Client: What stands out at this site on the DUF2173 domain-containing protein from Halothiobacillus?

Consultant: A methionine on one of its strands, which the starting nanobody surrounds with aromatic side chains. Every structure and binding effect we discuss comes from a model, and none is an experimental result.

Client: These are the sequences, each numbered consecutively rather than by an antibody scheme.

Target: MIKQLKNIEGVLAVVVFSEGLNPEPMAVHGDMPIEEAKRLSRFANDYMRMLQGMVDQFAHFAPSTRWNPVDGWAVHGPMFSAYGWGNLACVVDNRKVNHNFIQEVRDAFVNM

Starting nanobody: EVQLVESGGGLVQAGGSLRLSCVASGIILEGRLTAWYRQPPGNERDWVATIEDDETYYADSVKGRFTVSRDNAKNTLYLQMNSLEPEDTATYYCWDYELNIWGQGTLVTVSS

Co-folded model of the target and the binder:
């Protein structure tokens, strides 16, 4: 599964990180130095914890939807995007990903 | 049925060495992201080391002292622990990322 994600066109790096108060990169795929992987790990861990803490607010947008637990997140910049799912985070080049990228990621996790 | 079974734990003096084994059944370890975790008495589980293919990763606390490896013929994951310190006392678990399964653990006690 992780190797499948790094092989998707546009994916620059995939980091699997340890959860907790001091997350560390447990595996790094792609062209990302370890220090940047540490920063991504910290961000991804903290952001997921923040979103999980805000789960009650999501019910105001879609009351019939179960939001707990939060499955993942996406951040879209003009040239790059970042995605998190569980204890995994990746960075992608927006110009190189296809329209089905989100579905491809979800399909990879469902097959787990 | 998939199972991970750890062995090799015991009592060892500080400065000593110990090798842990994790035998897998129901899956083939080659190519998988597998890891060692440890749970010190009264504390949360901490990530120790990861192996995927020929790539290895280590928590800062064990880097240079511990070595993770895999014997594909025996379908066995190893953790070689050198220069053991009392702070290394914990129950050690092997873990498979994709299936999110754990072994039963093996206790390591490091005496001063």
């Amino acid at each position: 599964m992780i190797k499948q994600l790094k092989n998707i066109e546009g994916v620059l790096a995939v980091v699997v990180f340890s959860e907790g108060l001091n997350p560390e990169p447990m595996a790094v795929h792609g062209d990302m130095p370890i220090e940047e992987a540490k920063r991504l790990s910290r961000f991804a861990n903290d952001y997921m914890r923040m979103l999980q803490g805000m789960v009650d607010q999501f019910a105001h947008f879609a009351p019939s939807t179960r939001w707990n637990p939060v499955d993942g997140w996406a951040v879209h910049g003009p040239m790059f995007s970042a995605y998190g799912w569980g204890n995994l985070a990746c960075v992608v080049d927006n110009r190189k990903v296809n329209h089905n990228f989100i579905q491809e990621v979800r399909d990879a996790f469902v097959n787990m | 049925e998939v199972q991970l079974v750890e062995s090799g734990g015991g009592l060892v003096q500080a400065g000593g060495s110990l090798r842990l084994s994790c035998v897998a059944s129901g899956i083939i370890l080659e190519g998988r992201l597998t890891a060692w975790y440890r749970q010190p008495p009264g504390n949360e589980r901490d990530w120790v080391a990861t192996i995927e293919d020929d790539e290895t990763y280590y928590a800062d606390s064990v880097k240079g002292r511990f070595t993770v490896s895999r014997d594909n013929a025996k379908n066995t994951l190893y953790l070689q622990m050198n220069s053991l310190e009392p702070e290394d006392t914990a129950t050690y678990y092997c873990w498979d990322y994709e299936l999110n399964i754990w072994g039963q653990g093996t206790l390591v006690t490091v005496s001063s």

How do they meet?

Consultant: That methionine is the target's M26, contacted by binder framework residues Y37 and W47, CDR2 residues T50 and Y57, and CDR3 residue W95. Nearby, acidic CDR2 residues reach the target's K3 and H29, while CDR3 meets its N-terminus. Each candidate is compared with the parent sequence, meaning the best design so far.

Client: Take L33->F in CDR1 with Y57->W. L33 rests on target V16, and Y57 lies along target M26, A27 and V28, hydrogen-bonding to the V28 backbone.

Consultant: The pair is predicted to strengthen binding, and becomes the parent sequence. F33 reaches target M26 and A27 as well as V16. W57 gives up V28 but gains H29, and binder Y97 now hydrogen-bonds to target N87. Larger rings probably cover the strand better, though neither edit can be credited alone.

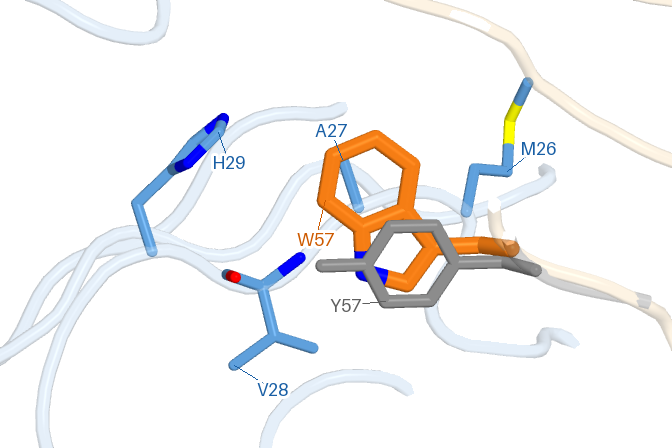
Y57->W beside target M26, A27, V28 and H29, with the old side chain gray, the new one orange and the target blue. Dashes in these pictures mark polar contacts in a single prediction; only those that persist from model to model count as bonds in the text.

Client: What about E52->L, W57->L and Y97->L? E52 hydrogen-bonds to target H29 and the K3 backbone, W57 covers the strand, and Y97 contacts target I2 and N87.

Consultant: They are predicted to weaken binding greatly, and the model finds no reliable placement. Leucine offers neither side-chain hydrogen bonds nor a broad ring, so several supports may go at once.

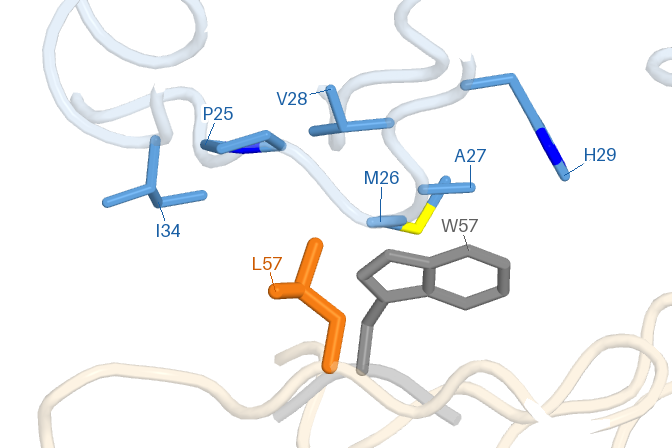
W57->L near target M26, A27, V28 and H29.

Client: And G31->E with E55->M? G31, in CDR1, grazes target M1, while E55, in CDR2, forms a salt bridge with target K3.

Consultant: Predicted binding is essentially unchanged, so the parent sequence stays. E31 finds no lasting partner, and M55 leans on target H29. That packing may offset the lost salt bridge.

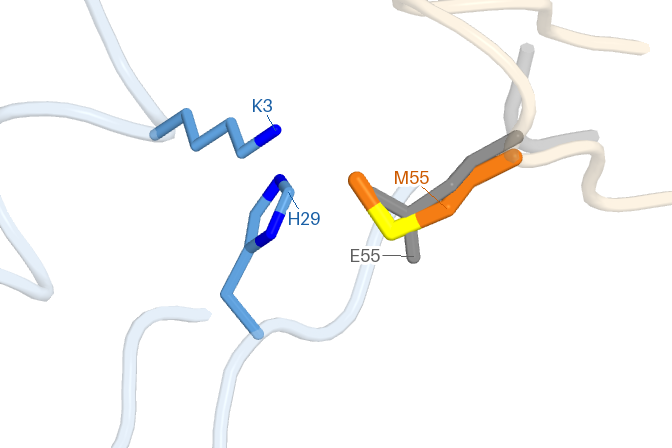
E55->M with target K3 and H29.

Client: Consider R32->E, D53->N and Y97->V. R32 has no persistent contact, D53 pairs with the charge of target K3, and Y97 meets target I2 and N87.

Consultant: This candidate is predicted to weaken binding. Neither E32 nor N53 holds on to the target, and V97 only brushes its M26. Losing a salt bridge along with tyrosine's reach and hydroxyl is a plausible cause.

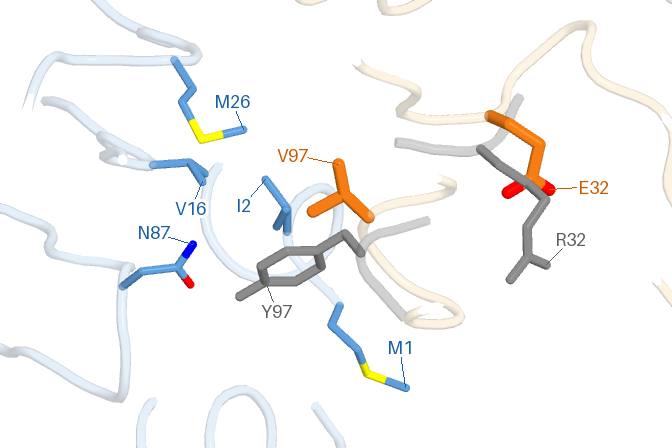
Y97->V and R32->E with target M1, I2, V16, M26 and N87.

Client: How do W57->H and A59->R fare? W57 spans target M26, A27 and H29, and A59, also in CDR2, just reaches target E24.

Consultant: Together they are predicted to weaken binding sharply. R59 does form a salt bridge with E24, but H57 loses H29, and the hydrogen bonds from binder E52 to K3 and from Y97 to N87 disappear. The new charge pair apparently cannot repay those losses.

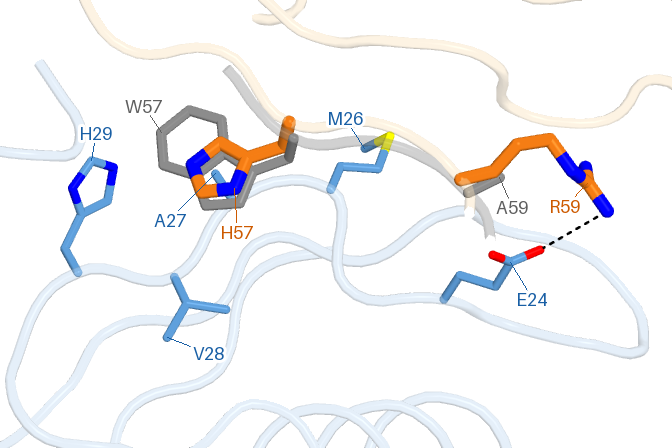
W57->H and A59->R with target E24, M26, A27 and H29.

Client: Suppose we combine F33->R, T50->Y and D53->E. F33 sits on target V16, M26 and A27, T50 hydrogen-bonds to the M26 backbone, and D53 pairs with target K3.

Consultant: That is predicted to weaken binding severely, with no dependable docked structure. Arginine would put a charge against nonpolar residues, and tyrosine may not fit where threonine does.

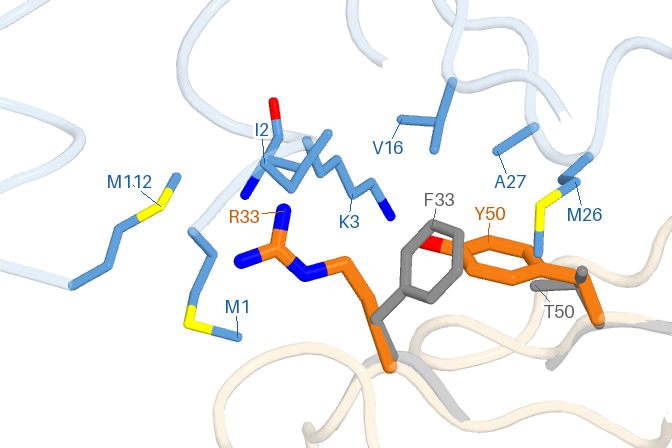
F33->R and T50->Y, overlaid on the parent sequence's pose, near target V16, M26 and A27.

Client: What happens with A35->I and E52->N? A35, in CDR1, lightly touches target M26, and E52 bonds to target H29 and the K3 backbone.

Consultant: The edits are predicted to weaken binding substantially, and the complex becomes uncertain. Isoleucine might crowd M26, or the site might need the charge that asparagine lacks.

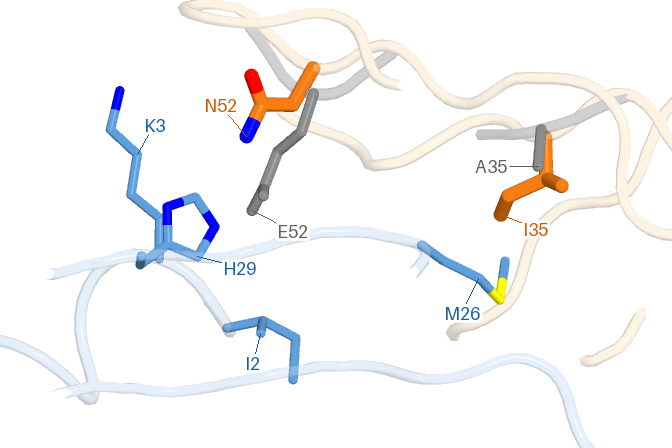
E52->N and A35->I, superimposed on the parent sequence's pose, near target K3, M26 and H29.

Client: Now F33->Y, T50->I and E55->D. F33 covers the nonpolar patch around target V16, T50 bonds to the target's M26 backbone, and E55 pairs with its K3.

Consultant: These are predicted to weaken binding by a wide margin, leaving no trustworthy pose. Isoleucine lacks threonine's hydrogen-bonding hydroxyl, while tyrosine brings a hydroxyl to a greasy patch. Either could be responsible.

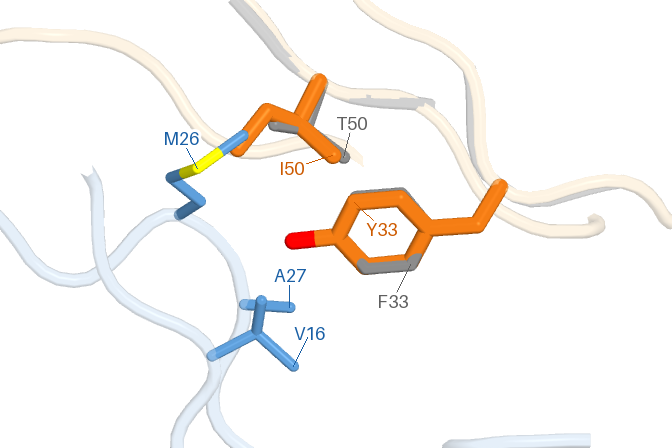
F33->Y and T50->I, placed on the parent sequence's pose, with target V16, M26 and A27.

Client: And G31->W, T50->F and E98->M? G31 skims target M1, T50 holds the target's M26 backbone, and E98, in CDR3, rests against M1.

Consultant: This set is predicted to weaken binding heavily, and the nanobody finds no convincing position. Phenylalanine cannot make T50's hydrogen bond, and the added bulk may obstruct docking.

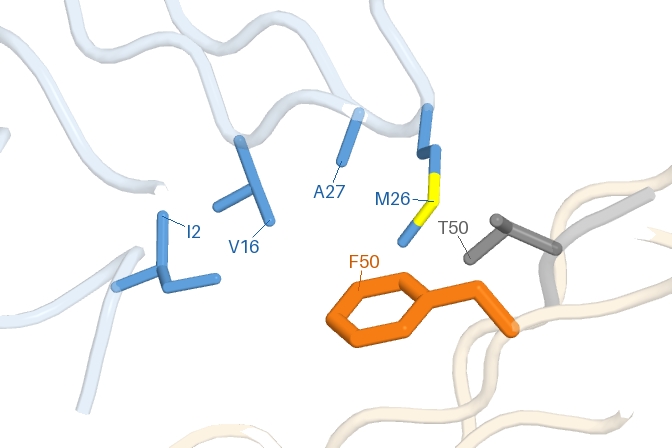
T50->F near target I2, V16, M26 and A27.

Client: What of E52->D with W57->Y? E52 bonds to target H29 and the K3 backbone, and W57 lies over target M26, A27 and H29.

Consultant: The combination is predicted to weaken binding. D52 keeps H29 but misses K3. Y57 regains the V28 backbone bond but leaves H29, and binder Y97 loses its bond to target N87. Reduced ring coverage may matter, though the shorter acid could contribute here.

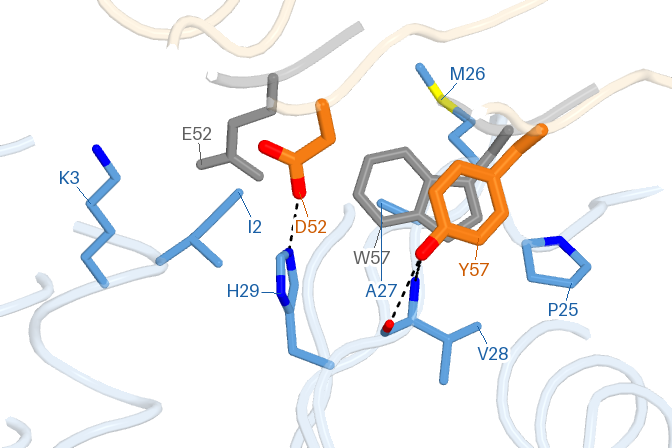
W57->Y and E52->D with target K3, M26, A27, V28 and H29.

Client: Take F33->P, W57->Y and Y97->P. F33 and W57 share target M26 and A27, while Y97 contacts target I2 and N87.

Consultant: They are predicted to weaken binding drastically, and no clear pose emerges. The prolines remove aromatic surface and could also distort the nanobody's backbone.

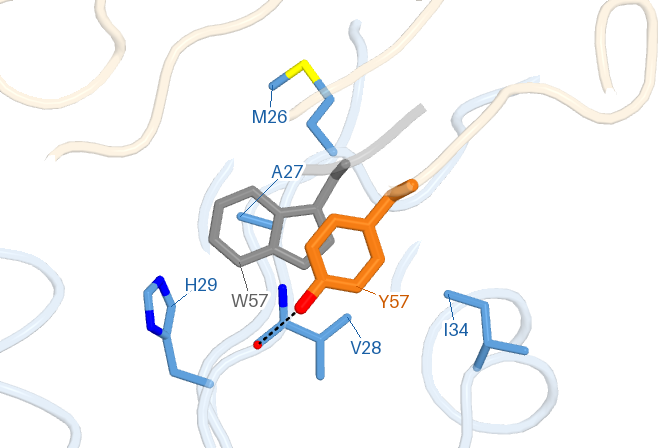
W57->Y beside target M26, A27, V28 and H29.

Client: How about G31->D, E55->D and E98->I? G31 has a glancing contact with target M1, E98 rests on it, and E55 pairs with target K3.

Consultant: This candidate is predicted to strengthen binding and takes over as the parent sequence. D31 settles against M1, D55 keeps the salt bridge, and I98 reaches target M112. Binder E52 also packs against target M1, I2 and K3. A closer fit around the target's two chain ends may explain the shared gain.

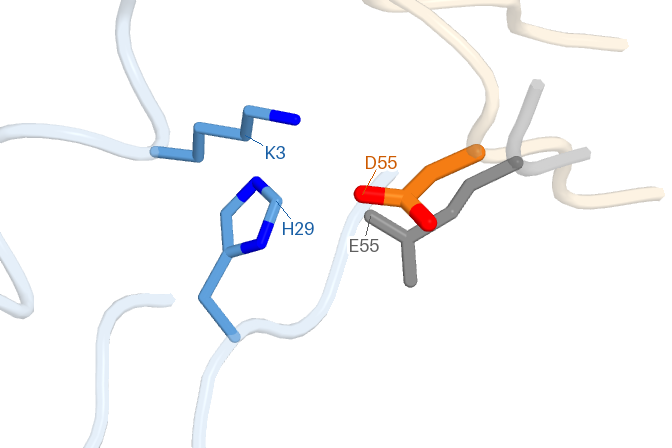
E55->D with target K3 and H29.

Client: From there, what about F33->D and Y97->F? Both old rings now contact target I2 and V16. F33 also covers M26 and A27, and Y97 bonds to N87.

Consultant: The pair is predicted to weaken binding greatly, with no credible complex. Burying aspartate in that nonpolar patch is probably costly, and phenylalanine has no hydroxyl for N87.

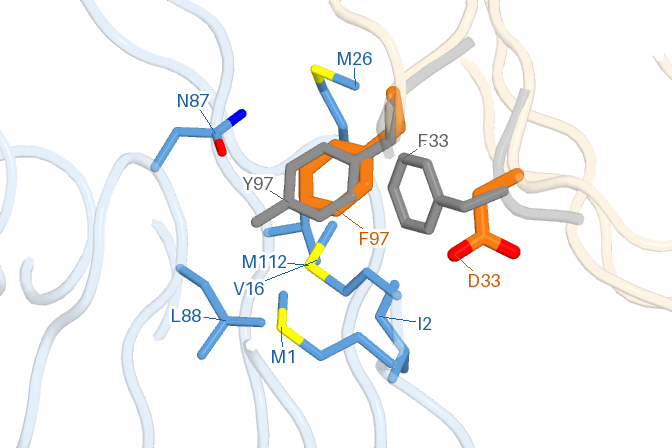
Y97->F and F33->D near target I2, V16, M26 and N87.

Client: And D31->S, T50->I and D53->S? D31 touches target M1, T50 bonds to the target's M26 backbone, and D53 contacts M1 and forms a salt bridge with K3.

Consultant: These edits are predicted to weaken binding markedly, and docking is unresolved. T50's bond is again impossible, and less negative charge faces the target's N-terminus. Both may count.

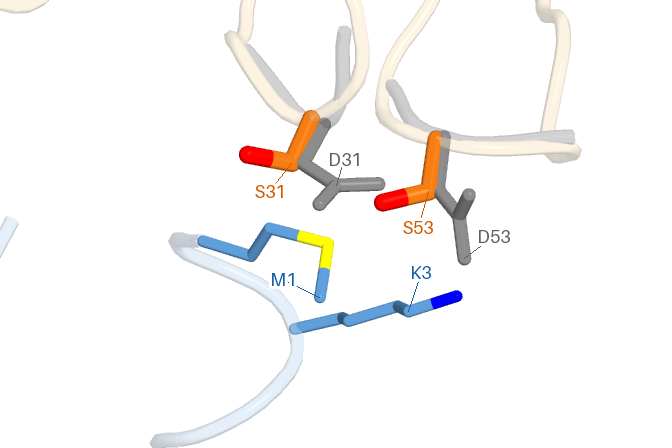
D53->S and D31->S, overlaid on the parent sequence's pose, with target M1 and K3.

Client: Consider D31->W, E52->W and Y97->F. D31 lies against target M1, E52 bonds to target H29 and the I2 and K3 backbone, and Y97 contacts target I2, V16 and N87.

Consultant: The candidate is predicted to weaken binding severely and has no settled pose. Tryptophan at 52 probably cannot fit, or accept hydrogen bonds as the carboxylate does, though the other edits may add to the loss.

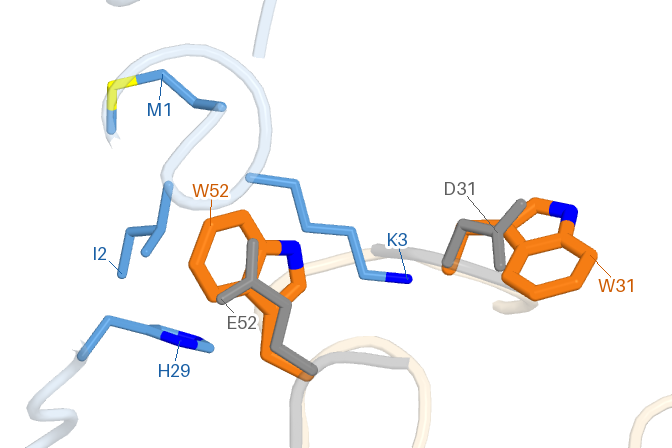
E52->W and D31->W near target M1, I2, K3 and H29.

Client: What about I28->T and E30->G in CDR1, with E52->D? Binder I28 and E30 make no lasting contact, while E52 bridges the target's N-terminal backbone and H29.

Consultant: Together they are predicted to strengthen binding, giving a new parent sequence. T28 and G30 stay clear of the target. D52 bonds to the backbone of target M1, I2 and K3 and keeps H29. Binder D31 gains a backbone-to-backbone bond with M1, and R32 packs against it. The shorter acid and a more flexible CDR1 may let the N-terminus sit closer. Since E52->D also appears in an earlier candidate with weaker predicted binding, its value may depend on its neighbours.

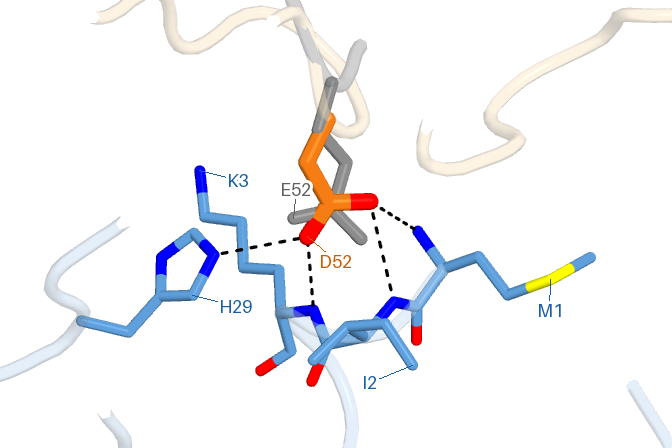
E52->D with target M1, I2, K3 and H29.

Client: And D31->N, D53->S and I98->T? D31 hydrogen-bonds to target M1 and Q4, D53 rests on target K3, and I98 contacts target M1, F109 and M112.

Consultant: This is predicted to weaken binding considerably, a large setback. N31 still touches M1 but loses those bonds, S53 makes only faint contact, and T98 retains just M112. Binder D52 also loses its bond to M1. Less charge and less nonpolar surface probably loosen the hold on the N-terminus.

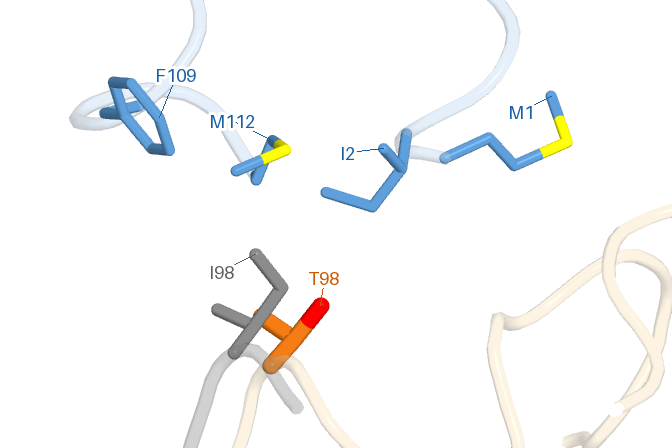
I98->T with target M1, I2, F109 and M112.

Client: Which design comes out best overall?

Consultant: The one carrying I28->T, E30->G, G31->D, L33->F, E52->D, E55->D, Y57->W and E98->I. Its modelled interface is confident, and it is predicted to bind far more strongly than the start.

Final nanobody: EVQLVESGGGLVQAGGSLRLSCVASGITLGDRFTAWYRQPPGNERDWVATIDDDDTWYADSVKGRFTVSRDNAKNTLYLQMNSLEPEDTATYYCWDYILNIWGQGTLVTVSS

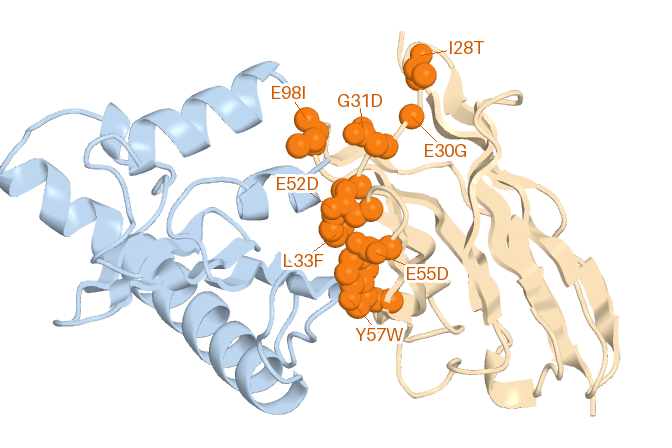
The whole final complex, with the target pale blue, the binder pale orange and side chains that differ from the start as orange spheres.

Client: So what does this target want from a binder?

Consultant: The predictions favor aromatic cover over its M26 strand and nearby I2 and V16, supplied by binder F33, W57 and Y97, with Y37, W47 and W95 around M26. They favor a small hydrogen-bonding threonine at binder position 50 for the M26 backbone, and a tyrosine at 97 that reaches target N87. Around the target's N-terminus and H29 they favor acids, here aspartates at 31, 52, 53 and 55. Nonpolar I98 suits target M1, F109 and M112.

Because the edits come in groups, individual preferences remain inferences. With that caution, the predictions argue against charge or proline at 33, smaller side chains at 57 and 97, bulky or nonpolar replacements at 50, and stripping the acid from 52 or 53.